# Designing a minibinder against a Faecalicatena rhamnosidase domain

The target is an alpha-L-rhamnosidase C-terminal domain-containing protein from Faecalicatena, possibly just one domain of it.

Target sequence: MGDFLYRRVLGIQNTGIGYDKIRLEPGYDFPLEWAEGTYHSVHGDIKLRWEKGTDGITISGNVPVNTEAALILPNGSEKGLGSGVFETFFNSRIGGCNNERI

Starting binder sequence: SDYFELRFRLKDNDGKDKVEFTIIAPDGADEKILDLLFEAIKLWANVSSPEKKKKIVELIRKISDALSKGSPDEIEKVYDELEKEFEEIAKEIA

Predicted complex (target, then binder):
């Protein structure tokens, strides 16, 4: 049961077997300045943070080794993520993001 | 892994109501109290009265404390009280 009630705030979802495939669908419309969380999966820690700024939203986190994730951006588009630490910025003015990984 | 961690900050429109919460709760925590938390946050965003916003923040603190510190039995015991408090505040806004 990958119904991590976070779909309202963080949107961390299991789309595979035991979180080997992950969907990240943050609740960007939720009235928070930022939210962050960690789900401790059998593959390691799934981390997600989103933070609203003046010009857009910074989205960062971690995808465990040997897993993959799909990140849903504020405009509904999907960005594929491999394992590892990630950080991206969604520019609200132009409706796109900068690819930035750590 | 038997728990999740969630941290968040309420939207700051004027810099006066910066409130941060940290919740550490078991995976599979009672869905009712989590729903109450999310509804309280939405209610907070939809009111303009500073007095009512403060009441809702206090309610959110009680819910967060129950989730983070309470056993399942303790959460069940306080849920009805917290739900009633939410409904009273919501009636004043409607």

The structures and effects described here come from a prediction model, and real binding may differ.

## Along the binder's first strand

Round 1 pairs F8S with D27E, and predicted binding is reduced. In the starting design, Phe8 on the first strand rests against target Leu32 and Ala35, while loop residue Asp27 hydrogen bonds to target Tyr39. The variant cannot be placed reliably. Serine would leave that nonpolar patch uncovered, though either mutation could be responsible.

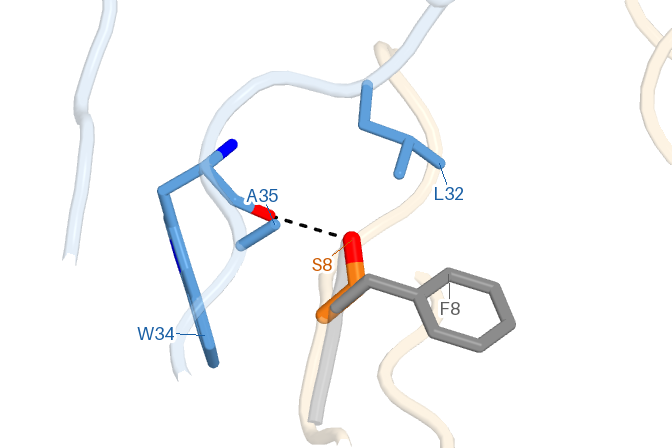
F8S near target Leu32, Trp34 and Ala35, with the old side chain in gray, the new one in orange and target residues in blue. In every panel, a dashed line is a polar contact in that particular model; the text follows the consensus of the predictions, so the two can differ.

With L10R and K42M in round 2, predicted affinity is much lower. The binder's Leu10 only grazes target Pro31, Leu32 and Glu33, and Lys42 on its first helix lies against target Phe30. The mutations add a charge to the strand and remove one from the helix, but the resulting pose is too uncertain to show which matters.

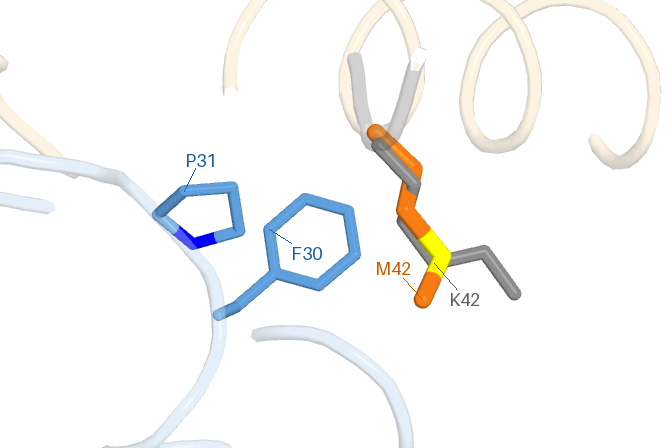
K42M, laid onto the earlier design's pose, beside target Phe30 and Pro31.

Round 3 combines E5Q and L10E, which is predicted to be damaging. The binder's Glu5 pairs with target Thr38 through its backbone, something glutamine could also do, while glutamate at position 10 would sit near target Glu33. Repulsion is conceivable, but there is no dependable model to check.

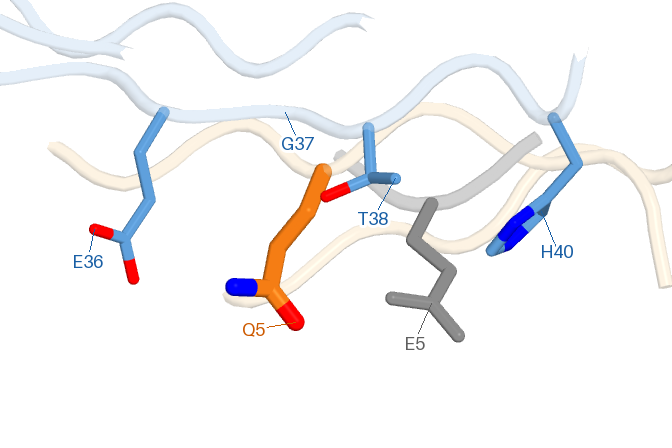
E5Q, laid onto the earlier design's pose, with target Glu36, Gly37, Thr38 and His40.

Round 4 makes E5A and L10V at the same positions, and predicted binding is reduced. Alanine is a poorer strand former than glutamate, which might loosen the pairing with target Thr38, and valine is shorter than leucine. The placement is again uncertain, so the starting sequence remains the working design.

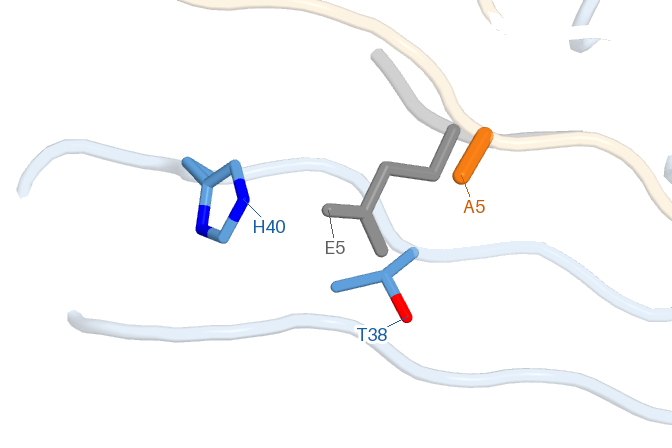
E5A with target Thr38 and His40.

## The loops and strand ends

Round 5 brings K11L and D12S into the loop after the first strand, and the pair is predicted to be advantageous. Lys11 only brushed target Pro31, Leu32 and Glu33, whereas Leu11 settles against them and forms a backbone hydrogen bond with Pro31. Ser12 lightly touches target Glu33, where Asp12 had no steady contact. Better nonpolar packing and one less acid near a glutamate could both help. Both mutations enter the working design.

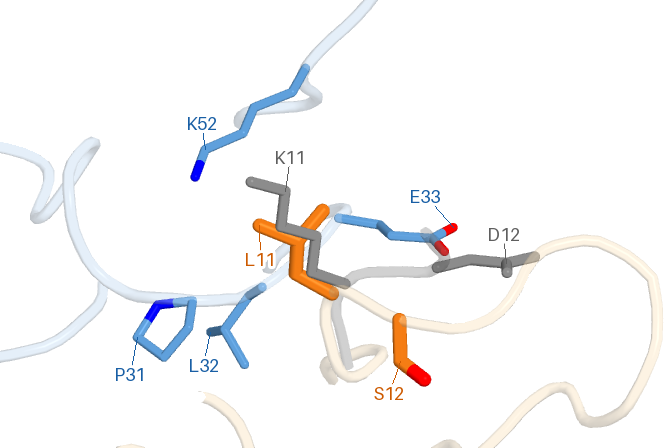
K11L and D12S with target Pro31, Leu32, Glu33 and Lys52.

Predicted affinity for round 6's F4E and I23Y is lower. Phe4, on the first strand, lay against target Leu5, Tyr6 and Tyr39. Glu4 instead hydrogen bonds to target Tyr6, Thr38 and His40, and Tyr23 on the second strand reaches target Leu5, which Ile23 did not. The pose shifts, with binder Asp2 replacing Tyr3 as the backbone partner of target His40. The new polar contacts apparently fail to make up for the lost aromatic packing.

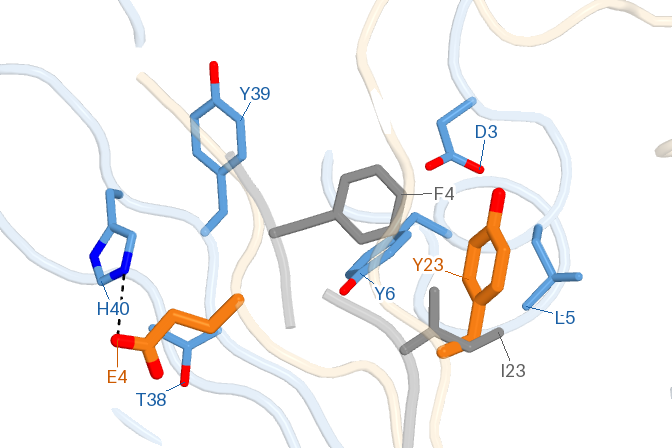
F4E and I23Y among target Asp3, Leu5, Tyr6, Thr38, Tyr39 and His40.

Round 7 tries S12D, D27E and L37F, and the combination is predicted to be damaging. The restored Asp12 makes a backbone hydrogen bond to target Glu33, but brings like charges together. Glu27 loses the aspartate's hydrogen bond to target Tyr39 and hardly reaches it. On the helix, Phe37 gains a contact with target Leu5 that Leu37 lacked, which is not enough to rescue the set.

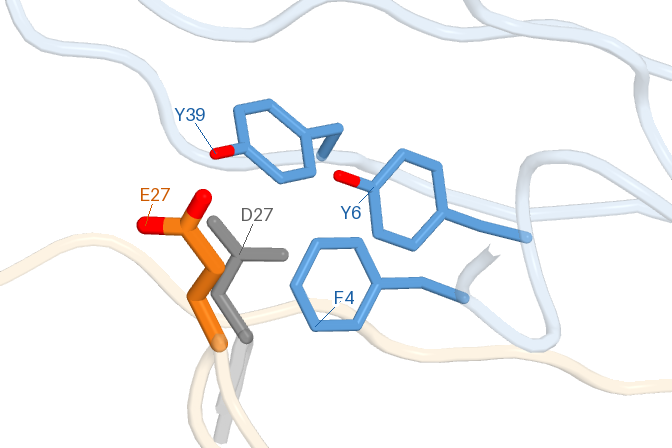
D27E with target Phe4, Tyr6 and Tyr39.

In round 8, D17P in a loop and E39D on the helix leave predicted binding improved. Neither position has steady target contact just before or after the change, so the contacts offer no explanation. Proline might stiffen the loop, but that is a guess. Both are carried forward.

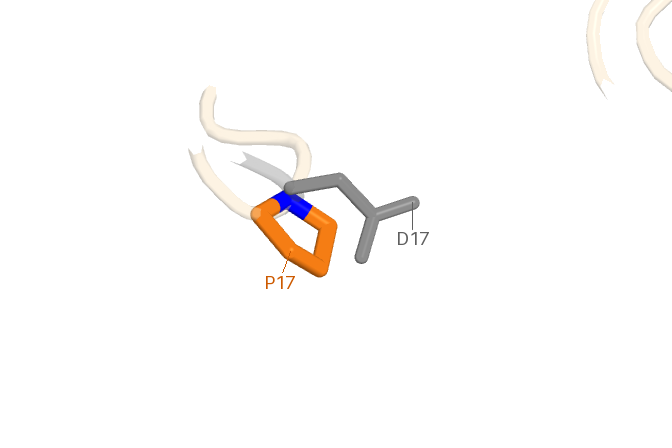
D17P, with no target residue close enough to be drawn.

Round 9 introduces F8Y, L11V and D27L, and predicted affinity is far lower. Tyr8 still covers target Leu32 and Ala35, though it brings a hydroxyl to a nonpolar spot. Val11 keeps the neighbors of Leu11 but loses the backbone bond to target Pro31. Leu27 touches target Leu5 and Tyr39, giving up the hydrogen bond to the latter, and binder Asp2 leaves target Ser41. Several small costs may be adding up.

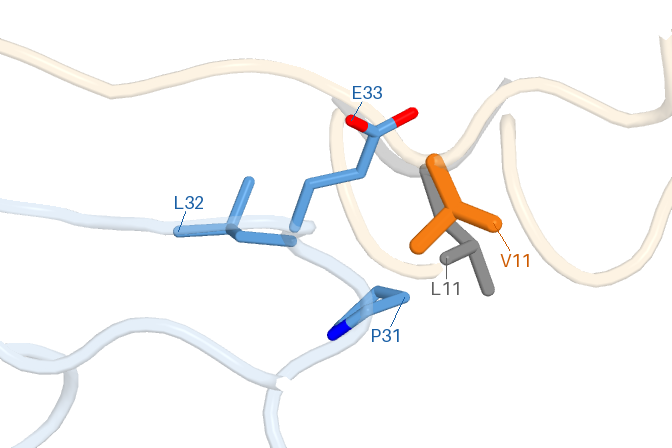
L11V with target Pro31, Leu32 and Glu33.

## The helix face and the paired strand

Round 10's helix mutations, E31D and L34V, are predicted to be tolerated, with binding about unchanged. Glu31 and Leu34 both leaned on target Phe4. Now Asp31 forms a salt bridge with target Arg8, and Val34 touches target Leu5 and Arg8. This looks like an even trade, and the working design stays as it is.

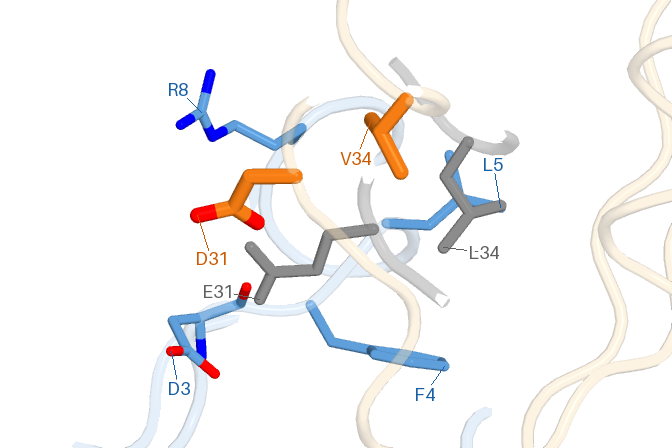
L34V and E31D with target Asp3, Phe4, Leu5 and Arg8.

For F8M and K18I in round 11, predicted binding is sharply reduced. No trustworthy pose emerges. Lys18 on the second strand had no steady target contact, so suspicion falls on Met8, whose flexible chain may fill the space over target Leu32 and Ala35 less well than a ring. An effect of Ile18 on the fold cannot be excluded.

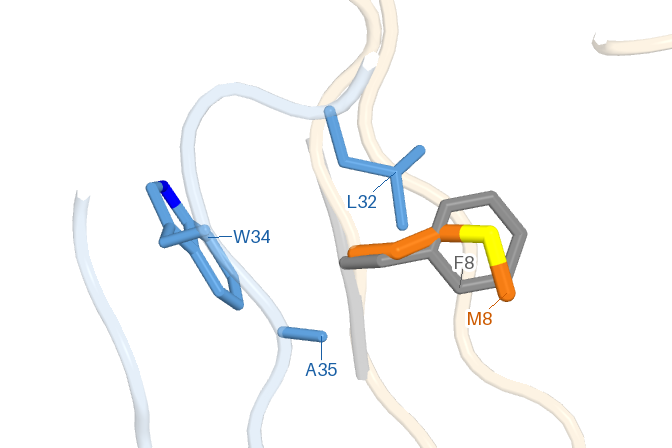
F8M with target Leu32, Trp34 and Ala35.

Round 12 changes the first strand with Y3Q and R9N, which is predicted to be very damaging. Tyr3 lay against target His40 and paired with its backbone, while Gln3 only skims that region. Arg9 paired with the backbone of target Glu33 and Trp34 and formed a salt bridge with Glu33. Asn9 retains only contact and a hydrogen bond with Trp34, and binder Phe4 also loses target Leu5. The strand seems to loosen at both ends.

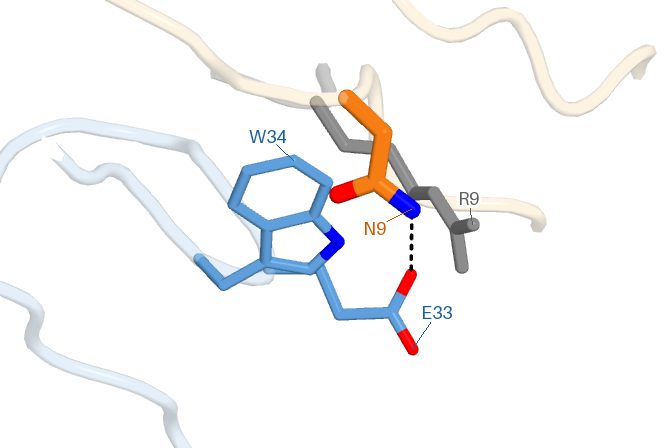
R9N with target Glu33 and Trp34.

Round 13 combines R7H, L10W and A45L, and predicted affinity is much lower. His7 keeps the backbone bond to target Glu36 and the contact with Trp34. It escapes the like charge of target Arg49 but loses the salt bridge to Glu36. Trp10 presses on target Pro31 and Leu32, which Leu10 only grazed, while helix positions 41 and 45 both lose Pro31. The added bulk may be displacing the helix.

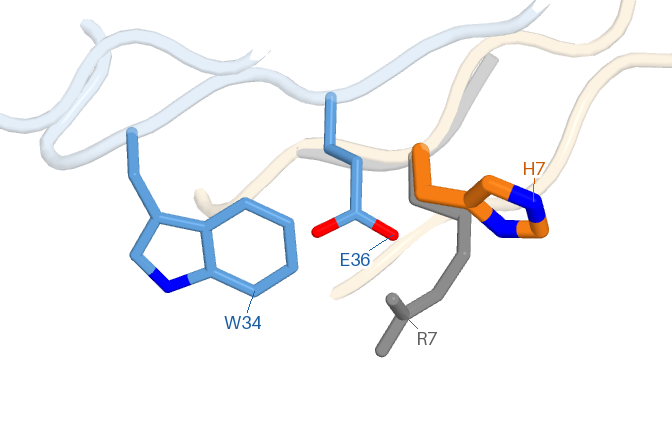
R7H with target Trp34 and Glu36.

S12T, I41T and K42I follow in round 14, with predicted binding greatly reduced. Thr12 preserves the hydrogen bonds that Ser12 by now makes to target Glu33. On the helix, Thr41 nearly loses the isoleucine's contact with target Pro31, and Ile42 sits against Pro31 where Lys42 met Phe30. Farther away, binder Asp2 loses contacts and Tyr3 loses its backbone bond to target His40. Weaker helix packing is a plausible cause.

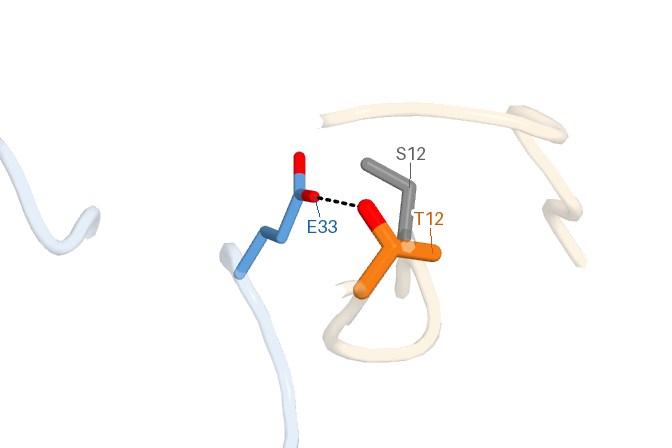
S12T beside target Glu33.

Round 15 makes R9F, F38L and I41L, a set predicted to be highly damaging. Phe9 cannot form the arginine's salt bridge to target Glu33. On the helix, Phe38 covered target Phe4, Val9 and Phe30, and Ile41 met target Pro31. Leucines are also nonpolar but differently shaped, so they may fit less well, though the model cannot settle on a pose to show it.

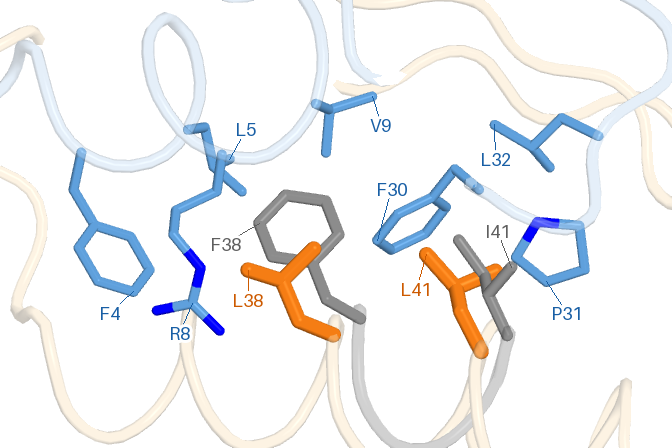
F38L and I41L with target Phe4, Leu5, Arg8, Val9, Phe30, Pro31 and Leu32.

## The edges of the interface

In round 16, the loop mutations L11M and D27E give lower predicted affinity. Met11 keeps the leucine's contacts, including the backbone bond to target Pro31, and extends to target Lys52. Glu27 retains the hydrogen bond to target Tyr39 this time. The contacts do not account for the decline, although both new side chains are more flexible and may cost more to hold in place.

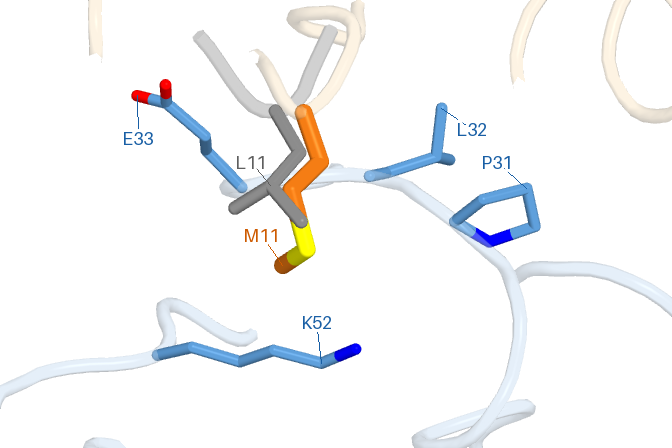
L11M with target Pro31, Leu32, Glu33 and Lys52.

Round 17 puts Y3K and E5D into the first strand, and predicted binding is reduced. Lys3 keeps the backbone pairing with target His40, but lies against target Tyr39 where the tyrosine covered His40. Asp5 keeps its pairing with target Thr38 and adds hydrogen bonds to that residue and to target Tyr6. Meanwhile binder Asp2 loses target Tyr39 and Ser41. The missing ring or aspartate's poor fit to strands may outweigh the new bonds.

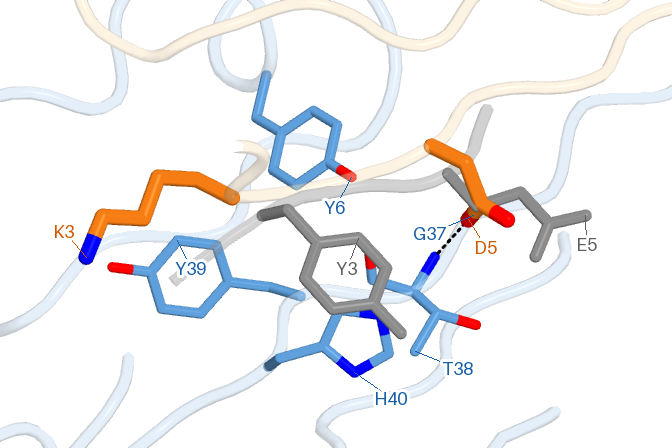
E5D and Y3K with target Tyr6, Gly37, Thr38, Tyr39 and His40.

Round 18 brings D2N, A25I and K42E, and predicted affinity is higher. Near the N-terminus, Asn2 gives up the aspartate's contacts with target Tyr39 and Ser41. Ile25 on the second strand reaches target Tyr6, which alanine did not. Glu42 keeps the lysine's contact with target Phe30, adds Pro31 and forms a salt bridge with target Arg8, as binder Asp39 now does too. These gains seem to outweigh the loss of the Arg9 salt bridge and the backbone bonds from binder Tyr3 and Leu11. All three mutations are kept.

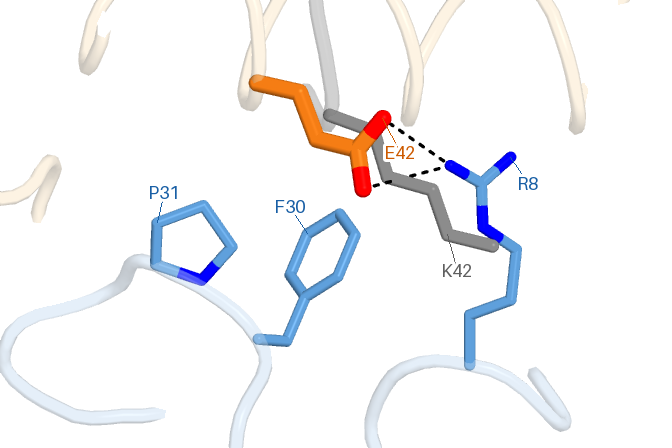
K42E with target Arg8, Phe30 and Pro31.

## What this target wants from a binder

The best design carries D2N, K11L, D12S, D17P, A25I, E39D and K42E. Its modelled interface is confident, and its predicted binding is greatly improved over the start.

Final binder sequence: SNYFELRFRLLSNDGKPKVEFTIIIPDGADEKILDLLFDAIELWANVSSPEKKKKIVELIRKISDALSKGSPDEIEKVYDELEKEFEEIAKEIA

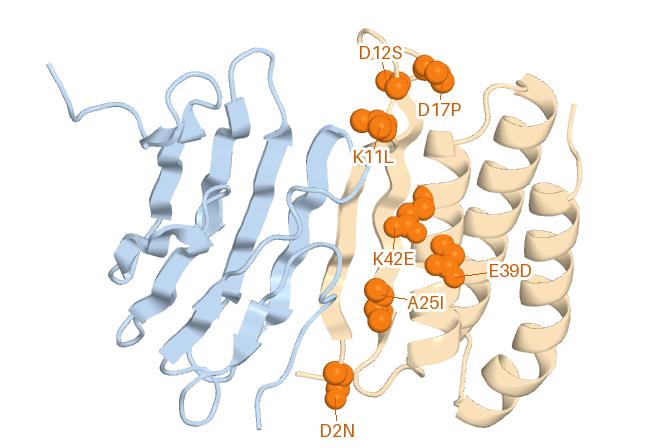
The whole final complex, with the target in pale blue, the binder in pale orange and side chains that differ from the start as orange spheres.

Every round changed several residues, so preferences at single positions are inferences. The predictions favor a strand that pairs through binder positions 5, 7 and 9 with target Thr38, Glu36, Trp34 and Glu33. Along it, they favor aromatic rings: Tyr3 on target His40, Phe4 among target Leu5, Tyr6 and Tyr39, and Phe8 over target Leu32 and Ala35. Arginines at 7 and 9 lie against target Trp34, near its acidic neighbors. In the following loop, leucine at 11 suits target Pro31 and Leu32, and a small polar serine at 12 suits target Glu33.

On the helix, the predictions favor nonpolar Phe38, Ile41 and a small Ala45 around target Phe30 and Pro31, with acids at 35, 39 and 42 facing target Arg8. Isoleucine at 25 adds cover for target Tyr6.

They disfavor combinations that replace the binder's interface rings, Arg7, Arg9 or Ile41, even with similar residues, and every set that altered Glu5, Leu10 or Asp27 also fared worse. Avoid trading nonpolar packing for extra hydrogen bonds, which does not pay off in these models.